# Substitutions in a nanobody against a Bacillus helix-turn-helix protein

The target, a helix-turn-helix domain-containing protein from Bacillus: MKLTAEMLPLIRACRGLSQNEFADYSGIPQARLSDIETGKISISDYYSGKLFLAIGKLKFDEKELNHIAELTELKK

The starting nanobody (VHH): EVQLVESGGGQVETGGSLRLSCQASGSTFSTMWVAWFRQRPGKEREFVATIFPSGRLITYGSSVKGRFTISRDNAKSTVYLQMNSLKPEDTAVYYCYAADRIPESWGQGTQVTVSS

Computed backbone of the complex, before any changes:
Amino acid sequence: MKLTAEMLPLIRACRGLSQNEFADYSGIPQARLSDIETGKISISDYYSGKLFLAIGKLKFDEKELNHIAELTELKK
Amino acid sequence: EVQLVESGGGQVETGGSLRLSCQASGSTFSTMWVAWFRQRPGKEREFVATIFPSGRLITYGSSVKGRFTISRDNAKSTVYLQMNSLKPEDTAVYYCYAADRIPESWGQGTQVTVSS
Repeated sequence: MKLTAEMLPLIRACRGLSQNEFADYSGIPQARLSDIETGKISISDYYSGKLFLAIGKLKFDEKELNHIAELTELKK
Repeated sequence: EVQLVESGGGQVETGGSLRLSCQASGSTFSTMWVAWFRQRPGKEREFVATIFPSGRLITYGSSVKGRFTISRDNAKSTVYLQMNSLKPEDTAVYYCYAADRIPESWGQGTQVTVSS
């Protein structure tokens, strides 16, 4: 399982966070987070780090992340 | 509370290999996902690899994919990072990070230096 751009809206929704709130929480500029989510830029190792740290602080576990990843596959 | 201790750092030549270990103290290791981060001189921390409790969900940073292998031994409460084909740009302090539904934990870091 990889952290994908399609997972990010679901990750933030699972904790009731808007895109702007999740951007603030993760320390990623909102414009960059929007570019990532829409596929305009890829997730760099730098941004992957910020996203995984946010995921850890928001206390996601493996079951939740697996379900989110599965949901992104169903939308295809 | 979980405490993490990294080991296995050191100096190696370009093309060499090192194996880092992150050993956890405490009873919750088997439910935690673990990640390796690194901080190169003058840079912010960046993602290296992560492994989830099942050992089946593994992600690598683009800069290390194909060269590094992460694994875990839940019986020993330890996560390993096998680093092969090392390059000077891999020189950094490597940090172990663990989290799940309990408070996150960081190790103190272990220095890896790759000489040219």

The site is largely helical. Target Phe52, Leu53, Ile55 and Gly56 form a nonpolar patch, covered mainly by binder aromatic rings. Target Asp45 hydrogen-bonds to the nanobody framework, while target Glu62 meets the CDR2 loop. Numbering is sequential along each chain, with no antibody scheme, and substitutions are always in the binder.

All structures and effects on binding here are computed, not measured.

## Trial 1: p.Ser54Ala and p.Tyr97Glu

Binder Ser54 hydrogen-bonds to target Glu62 through both backbone and side chain, and Tyr97 in CDR3 rests on target Leu53. The pair brings a predicted loss, with no reliable pose. Removing a hydroxyl and putting charge beside leucine could each be costly.

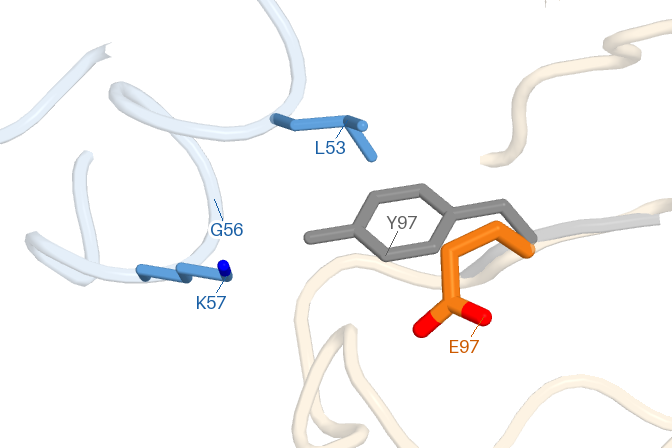
Substitution p.Tyr97Glu, overlaid on the earlier pose near target Leu53, Gly56 and Lys57, with the old side chain gray, the new orange and target residues blue. The close-ups each come from a single predicted structure, whose polar contacts are dashed; a bond that most other predictions lack is treated as absent in the text.

## Trial 2: p.Thr50Ser and p.Ser54Pro

In CDR2, Thr50 touches target Phe52 and Ser54 bonds to target Glu62. The predicted loss is large, and the binder's placement is uncertain. Proline can donate neither of serine's hydrogen bonds, though losing threonine's methyl may also matter.

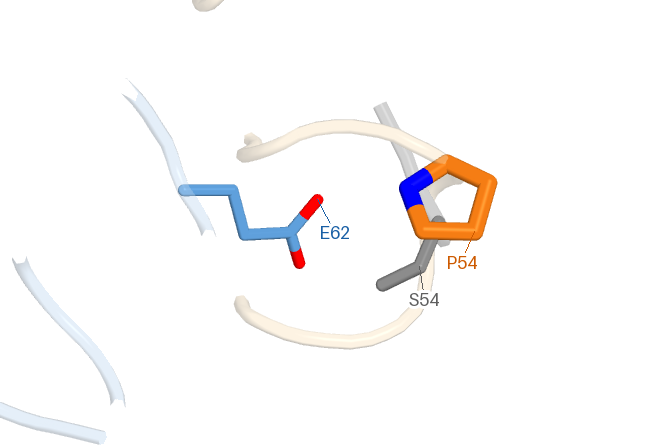
Substitution p.Ser54Pro, overlaid on the earlier pose beside target Glu62.

## Trial 3: p.Leu57Asn and p.Arg101Lys

Leu57 in CDR2 lies against target Met1 and Glu62, while Arg101 in CDR3 grazes target Lys59. A predicted gain makes this the working design.

Asn57 still touches target Met1 and hydrogen-bonds to target Glu62 and Asn66. Lys101 meets target Asp61 and forms a salt bridge with target Glu64, despite nearing the target's positive Arg15. Both plausibly suit this acidic stretch, and their contributions cannot be separated.

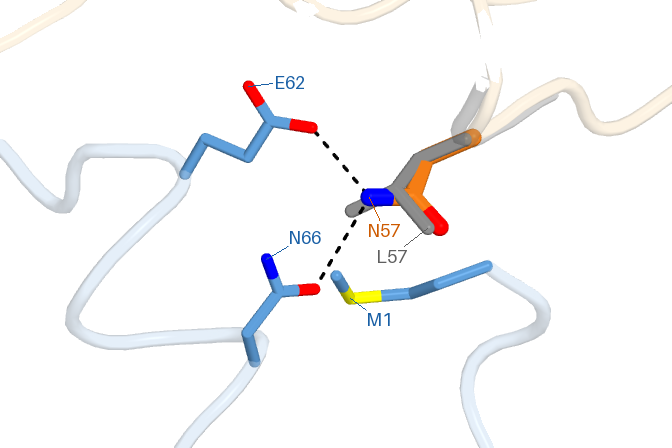
Substitution p.Leu57Asn with target Met1, Glu62 and Asn66.

## Trial 4: p.Thr50Phe and p.Glu104Lys

Binder Thr50 contacts target Phe52, and Glu104 in CDR3 brushes target Leu53, Gly56 and Lys57. A large predicted loss follows, without a dependable pose. The ring may crowd the interface, and the lysine may repel target Lys57.

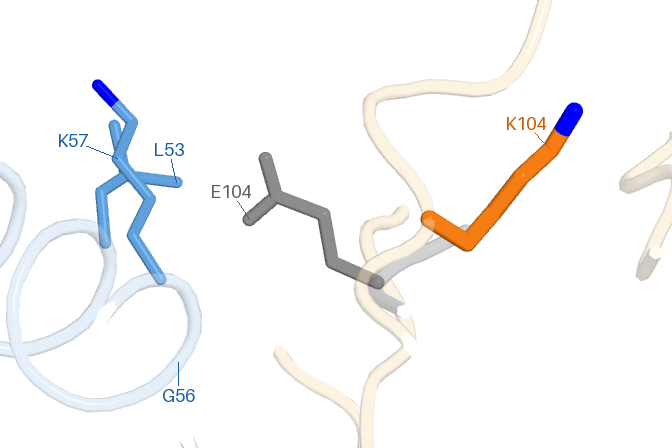
Substitution p.Glu104Lys with target Leu53, Gly56 and Lys57.

## Trial 5: p.Phe52Asn and p.Asp100Trp

Binder Phe52 sits against target Phe52, Glu62 and Leu65. Asp100 in CDR3 skims target Gly56 and the Lys59 to Asp61 loop. The result is a large predicted loss and no trustworthy pose. Asparagine probably sacrifices nonpolar packing, while tryptophan may not fit.

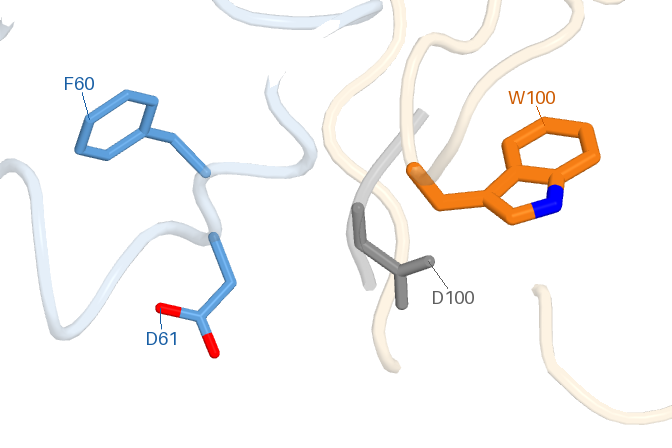
Substitution p.Asp100Trp, overlaid on the earlier pose near target Phe60 and Asp61.

## Trial 6: p.Ser54Tyr and p.Ala99Thr

Binder Ser54 bonds twice to target Glu62, and Ala99 in CDR3 just reaches target Gly56. Together the substitutions give a predicted loss. Tyr54 keeps only the backbone bond, and Thr99 adds no contact. Binder Trp33 also loses a hydrogen bond to the target Phe60 backbone, so missing bonds are a likely cause.

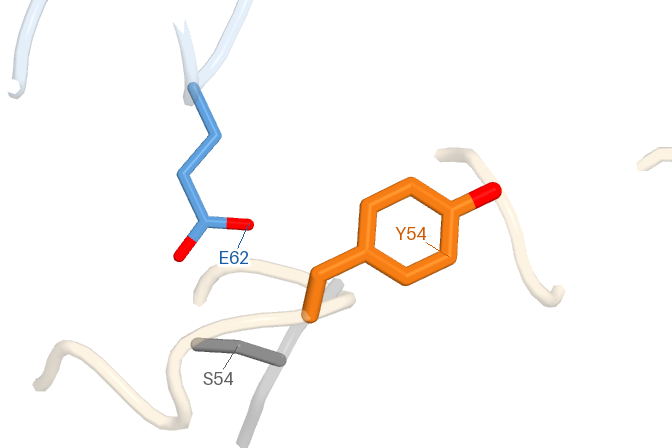
Substitution p.Ser54Tyr with target Glu62.

## Trial 7: p.Phe52Lys and p.Tyr97Ser

Binder Phe52 contacts target Phe52, Glu62 and Leu65, while Tyr97 covers target Leu53. Replacing both causes a large predicted loss, and no convincing pose emerges. Any attraction between lysine and target Glu62 apparently cannot compensate for two missing rings.

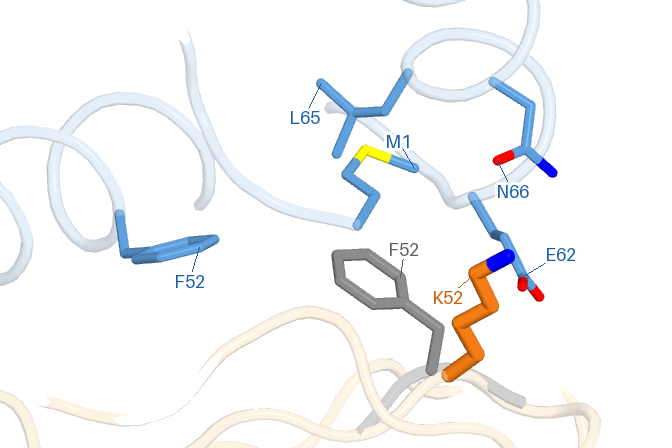
Substitution p.Phe52Lys, overlaid on the earlier pose near target Met1, Phe52, Glu62, Leu65 and Asn66.

## Trial 8: p.Thr28Gly and p.Pro103Glu

Neither Thr28 in CDR1 nor Pro103 in CDR3 touches the target consistently. The pair yields a predicted gain and is carried forward.

Gly28 makes no lasting contact, and Glu103 only grazes target Lys59. Elsewhere, binder Phe52 reaches target Met1, and binder Tyr97 and Ala99 settle against target Gly56. Freer loops might seat better, but the new residues' own contacts explain little.

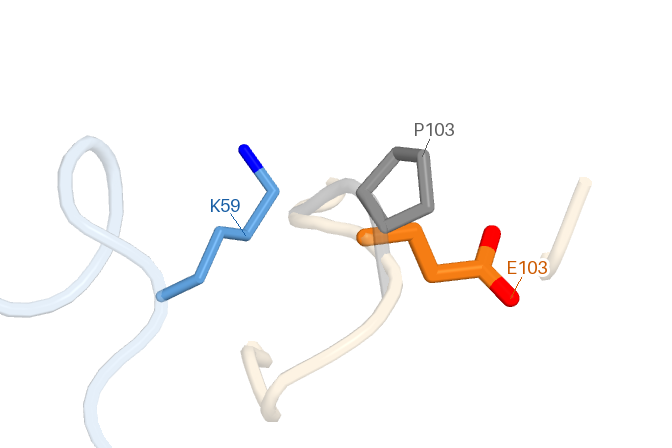
Substitution p.Pro103Glu with target Lys59.

## Trial 9: p.Pro53Arg and p.Lys101Asp

Pro53 in CDR2 leans on target Glu62, and binder Lys101 on target Asp61. This variant shows a predicted loss. Arg53 makes a backbone hydrogen bond to target Glu62, but Asp101 puts negative charge against target Asp61, and the binder and target Phe52 rings part. Repulsion and poorer packing may both contribute.

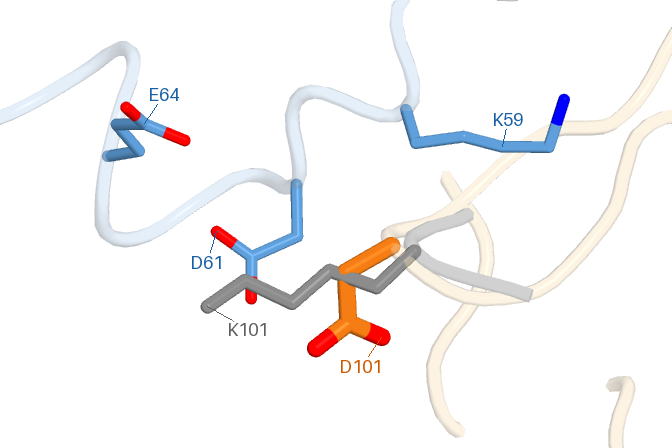
Substitution p.Lys101Asp with target Lys59, Asp61 and Glu64.

## Trial 10: p.Phe52Tyr and p.Pro53His

Binder Phe52 touches target Met1, Phe52, Glu62 and Leu65, and Pro53 adjoins that same glutamate. A loss is predicted. Tyr52 gives up target Phe52 and Leu65. His53 hydrogen-bonds to target Glu62, but binder Ser54 and Asn57 each lose a bond to it, suggesting that the additions disrupt an existing fit.

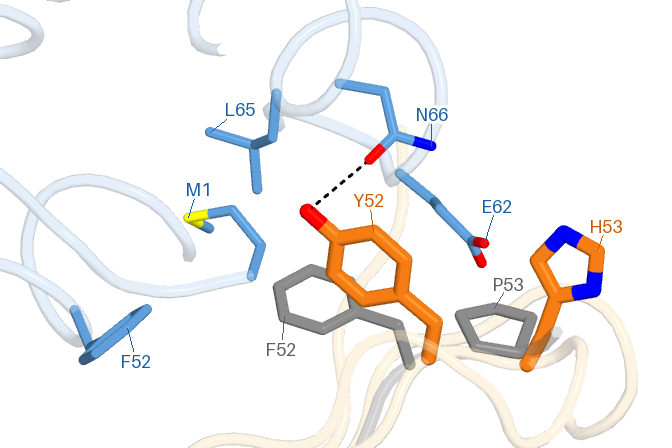
Substitutions p.Phe52Tyr and p.Pro53His with target Met1, Phe52, Glu62, Leu65 and Asn66.

## Trial 11: p.Ala99Ser and p.Glu103Pro

Binder Ala99 rests on target Gly56, and Glu103 lightly touches target Lys59. The outcome is a predicted loss. Pro103 meets target Lys57, but Ser99 scarcely reaches target Gly56, and binder Tyr97, Lys101 and Glu104 each shed a contact. Restoring proline may shift CDR3, though its effect is not isolated.

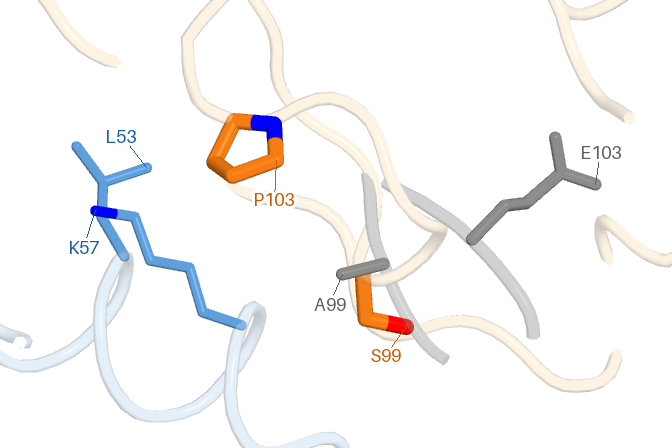
Substitutions p.Glu103Pro and p.Ala99Ser near target Leu53 and Lys57, with the old binder overlaid on the new pose.

## Trial 12: p.Ser54Thr and p.Asp100Gln

Binder Ser54 bonds to target Glu62, while Asp100 brushes target Lys59 and Phe60. The pair produces a large predicted loss. Thr54 keeps both hydrogen bonds, and Gln100 has no consistent contact. Binder Trp33 loses its bond to target Phe60, and Ala99 its packing on target Gly56. CDR3 may have moved, but these changes hardly explain the size of the loss.

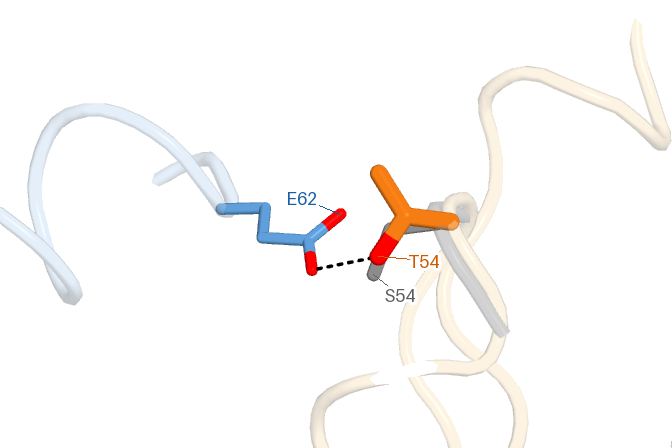
Substitution p.Ser54Thr with target Glu62.

## Trial 13: p.Ala99Ser and p.Asp100Asn

Binder Ala99 lies on target Gly56, with Asp100 skimming target Lys59 and Phe60. The prediction is a gain, and both substitutions join the working design.

Ser99 hydrogen-bonds to the target Gly56 backbone, and Asn100 grazes target Lys59. The bond may outweigh the lost packing of binder Tyr97 on target Gly56 and binder Glu104 on target Lys57. The same serine made no such bond in trial 11, so its value seems to depend on its neighbors.

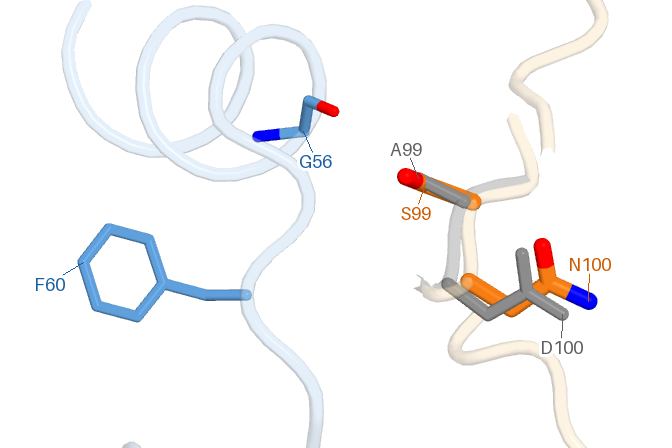
Substitutions p.Ala99Ser and p.Asp100Asn with target Gly56 and Phe60.

## Trial 14: p.Ser54Phe and p.Glu104Ile

Binder Ser54 holds target Glu62, and Glu104 lightly contacts target Gly56, Lys57 and Lys59. A predicted loss results. Phe54 retains only the backbone bond. Ile104 presses on target Gly56 and Lys57, while binder Trp33 loses its packing and Ser99 its bond at that glycine. The added nonpolar contact seems a poor exchange.

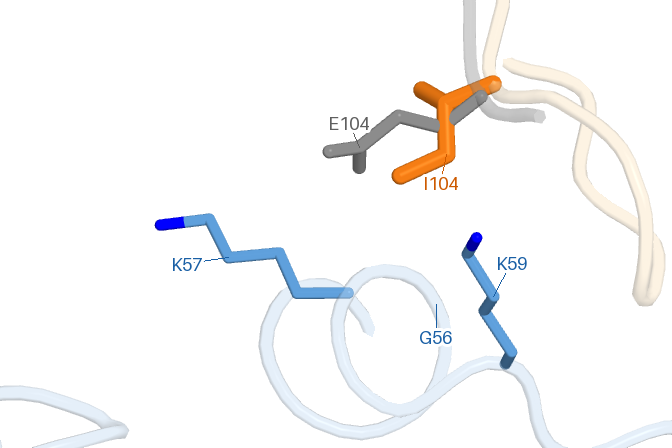
Substitution p.Glu104Ile with target Gly56, Lys57 and Lys59.

## Trial 15: p.Pro53His and p.Ser99Leu

Binder Pro53 touches target Glu62, and Ser99 bonds to target Gly56. Here the predicted loss is large. His53 adds a backbone bond to target Glu62, but Leu99 merely rests on target Gly56. The Phe52 rings separate, and binder Trp33 and Thr59 lose bonds to the target backbone, perhaps because extra bulk displaces the binder.

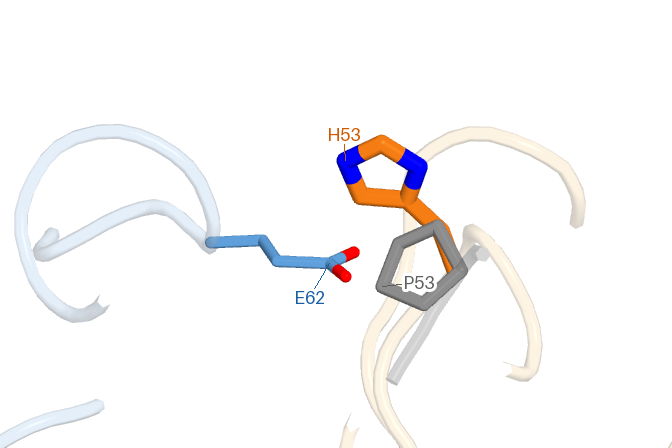
Substitution p.Pro53His with target Glu62.

## Trial 16: p.Ser99Tyr and p.Glu104Gln

Binder Ser99 bonds to target Gly56, while Glu104 skirts target Gly56, Lys57 and Lys59. Changing both leads to a large predicted loss. Tyr99 covers target Gly56 and bonds to the target Phe60 backbone, while binder Trp33 loses those very contacts, suggesting competition for space. Gln104 has no stable contact, and the Phe52 rings part again.

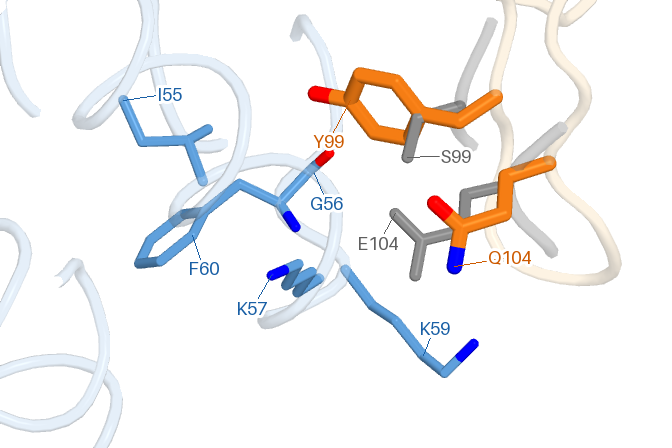
Substitutions p.Ser99Tyr and p.Glu104Gln with target Ile55, Gly56, Lys57, Lys59 and Phe60.

## Trial 17: p.Pro53Asp and p.Asn100Pro

Binder Pro53 sits against target Glu62, and Asn100 just reaches target Lys59. The variant suffers a large predicted loss. Asp53 gains a backbone bond to target Glu62 but brings like charge beside it, and Pro100 makes no persistent contact. Repulsion and altered loop shapes are both plausible causes.

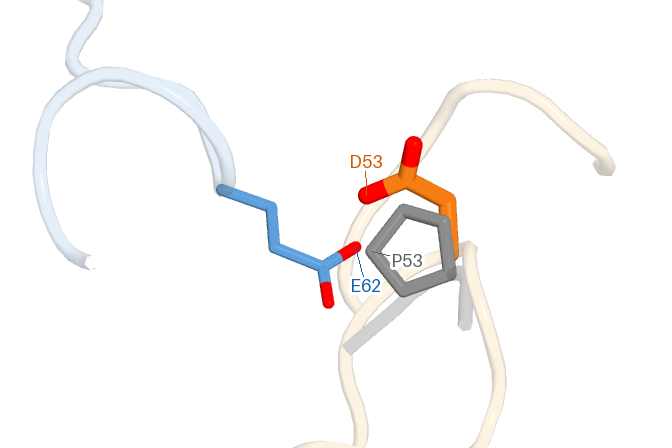
Substitution p.Pro53Asp with target Glu62.

## The final design

The best design, from trial 13, carries p.Thr28Gly, p.Leu57Asn, p.Ala99Ser, p.Asp100Asn, p.Arg101Lys and p.Pro103Glu. It shows a large predicted gain over the start, with a confidently modelled interface.

Its sequence: EVQLVESGGGQVETGGSLRLSCQASGSGFSTMWVAWFRQRPGKEREFVATIFPSGRNITYGSSVKGRFTISRDNAKSTVYLQMNSLKPEDTAVYYCYASNKIEESWGQGTQVTVSS

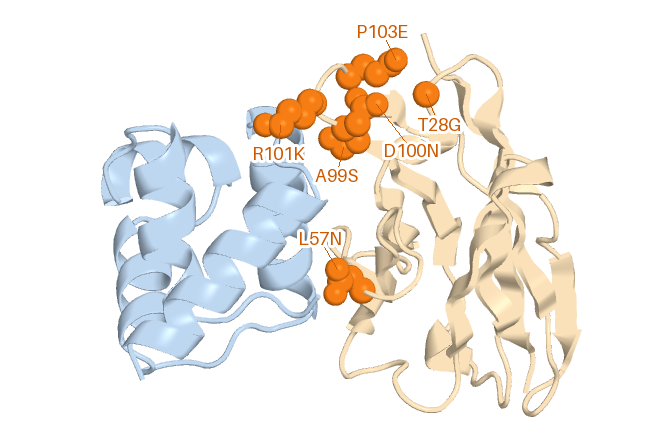
The final complex, with the target pale blue, the binder pale orange and side chains that differ from the start as orange spheres.

## What this target wants from a binder

Because substitutions came in pairs, preferences at single positions are inferences. The predictions favor aromatic cover for the target's nonpolar surface around Phe52, Leu53 and Leu65, supplied by binder Trp33, Phe37, Phe47, Phe52, Tyr97 and Trp106. Framework Ser62 and Ser63, never varied, hydrogen-bond to target Asp45.

Around target Glu62, the predictions favor binder Pro53 with compact hydrogen-bond donors, Ser54 and Asn57. In CDR3, they favor Lys101 near target Asp61 and Glu64, Glu103 over proline, and a small residue at 99, preferably serine alongside Asn100, against the target Gly56 backbone.

They disfavor bulk at binder positions 50, 54, 99 and 100, acids at 53 and 101, and removal of the rings at 52 and 97. They also weigh against new contacts that cost binder Trp33 or Phe52 their existing ones.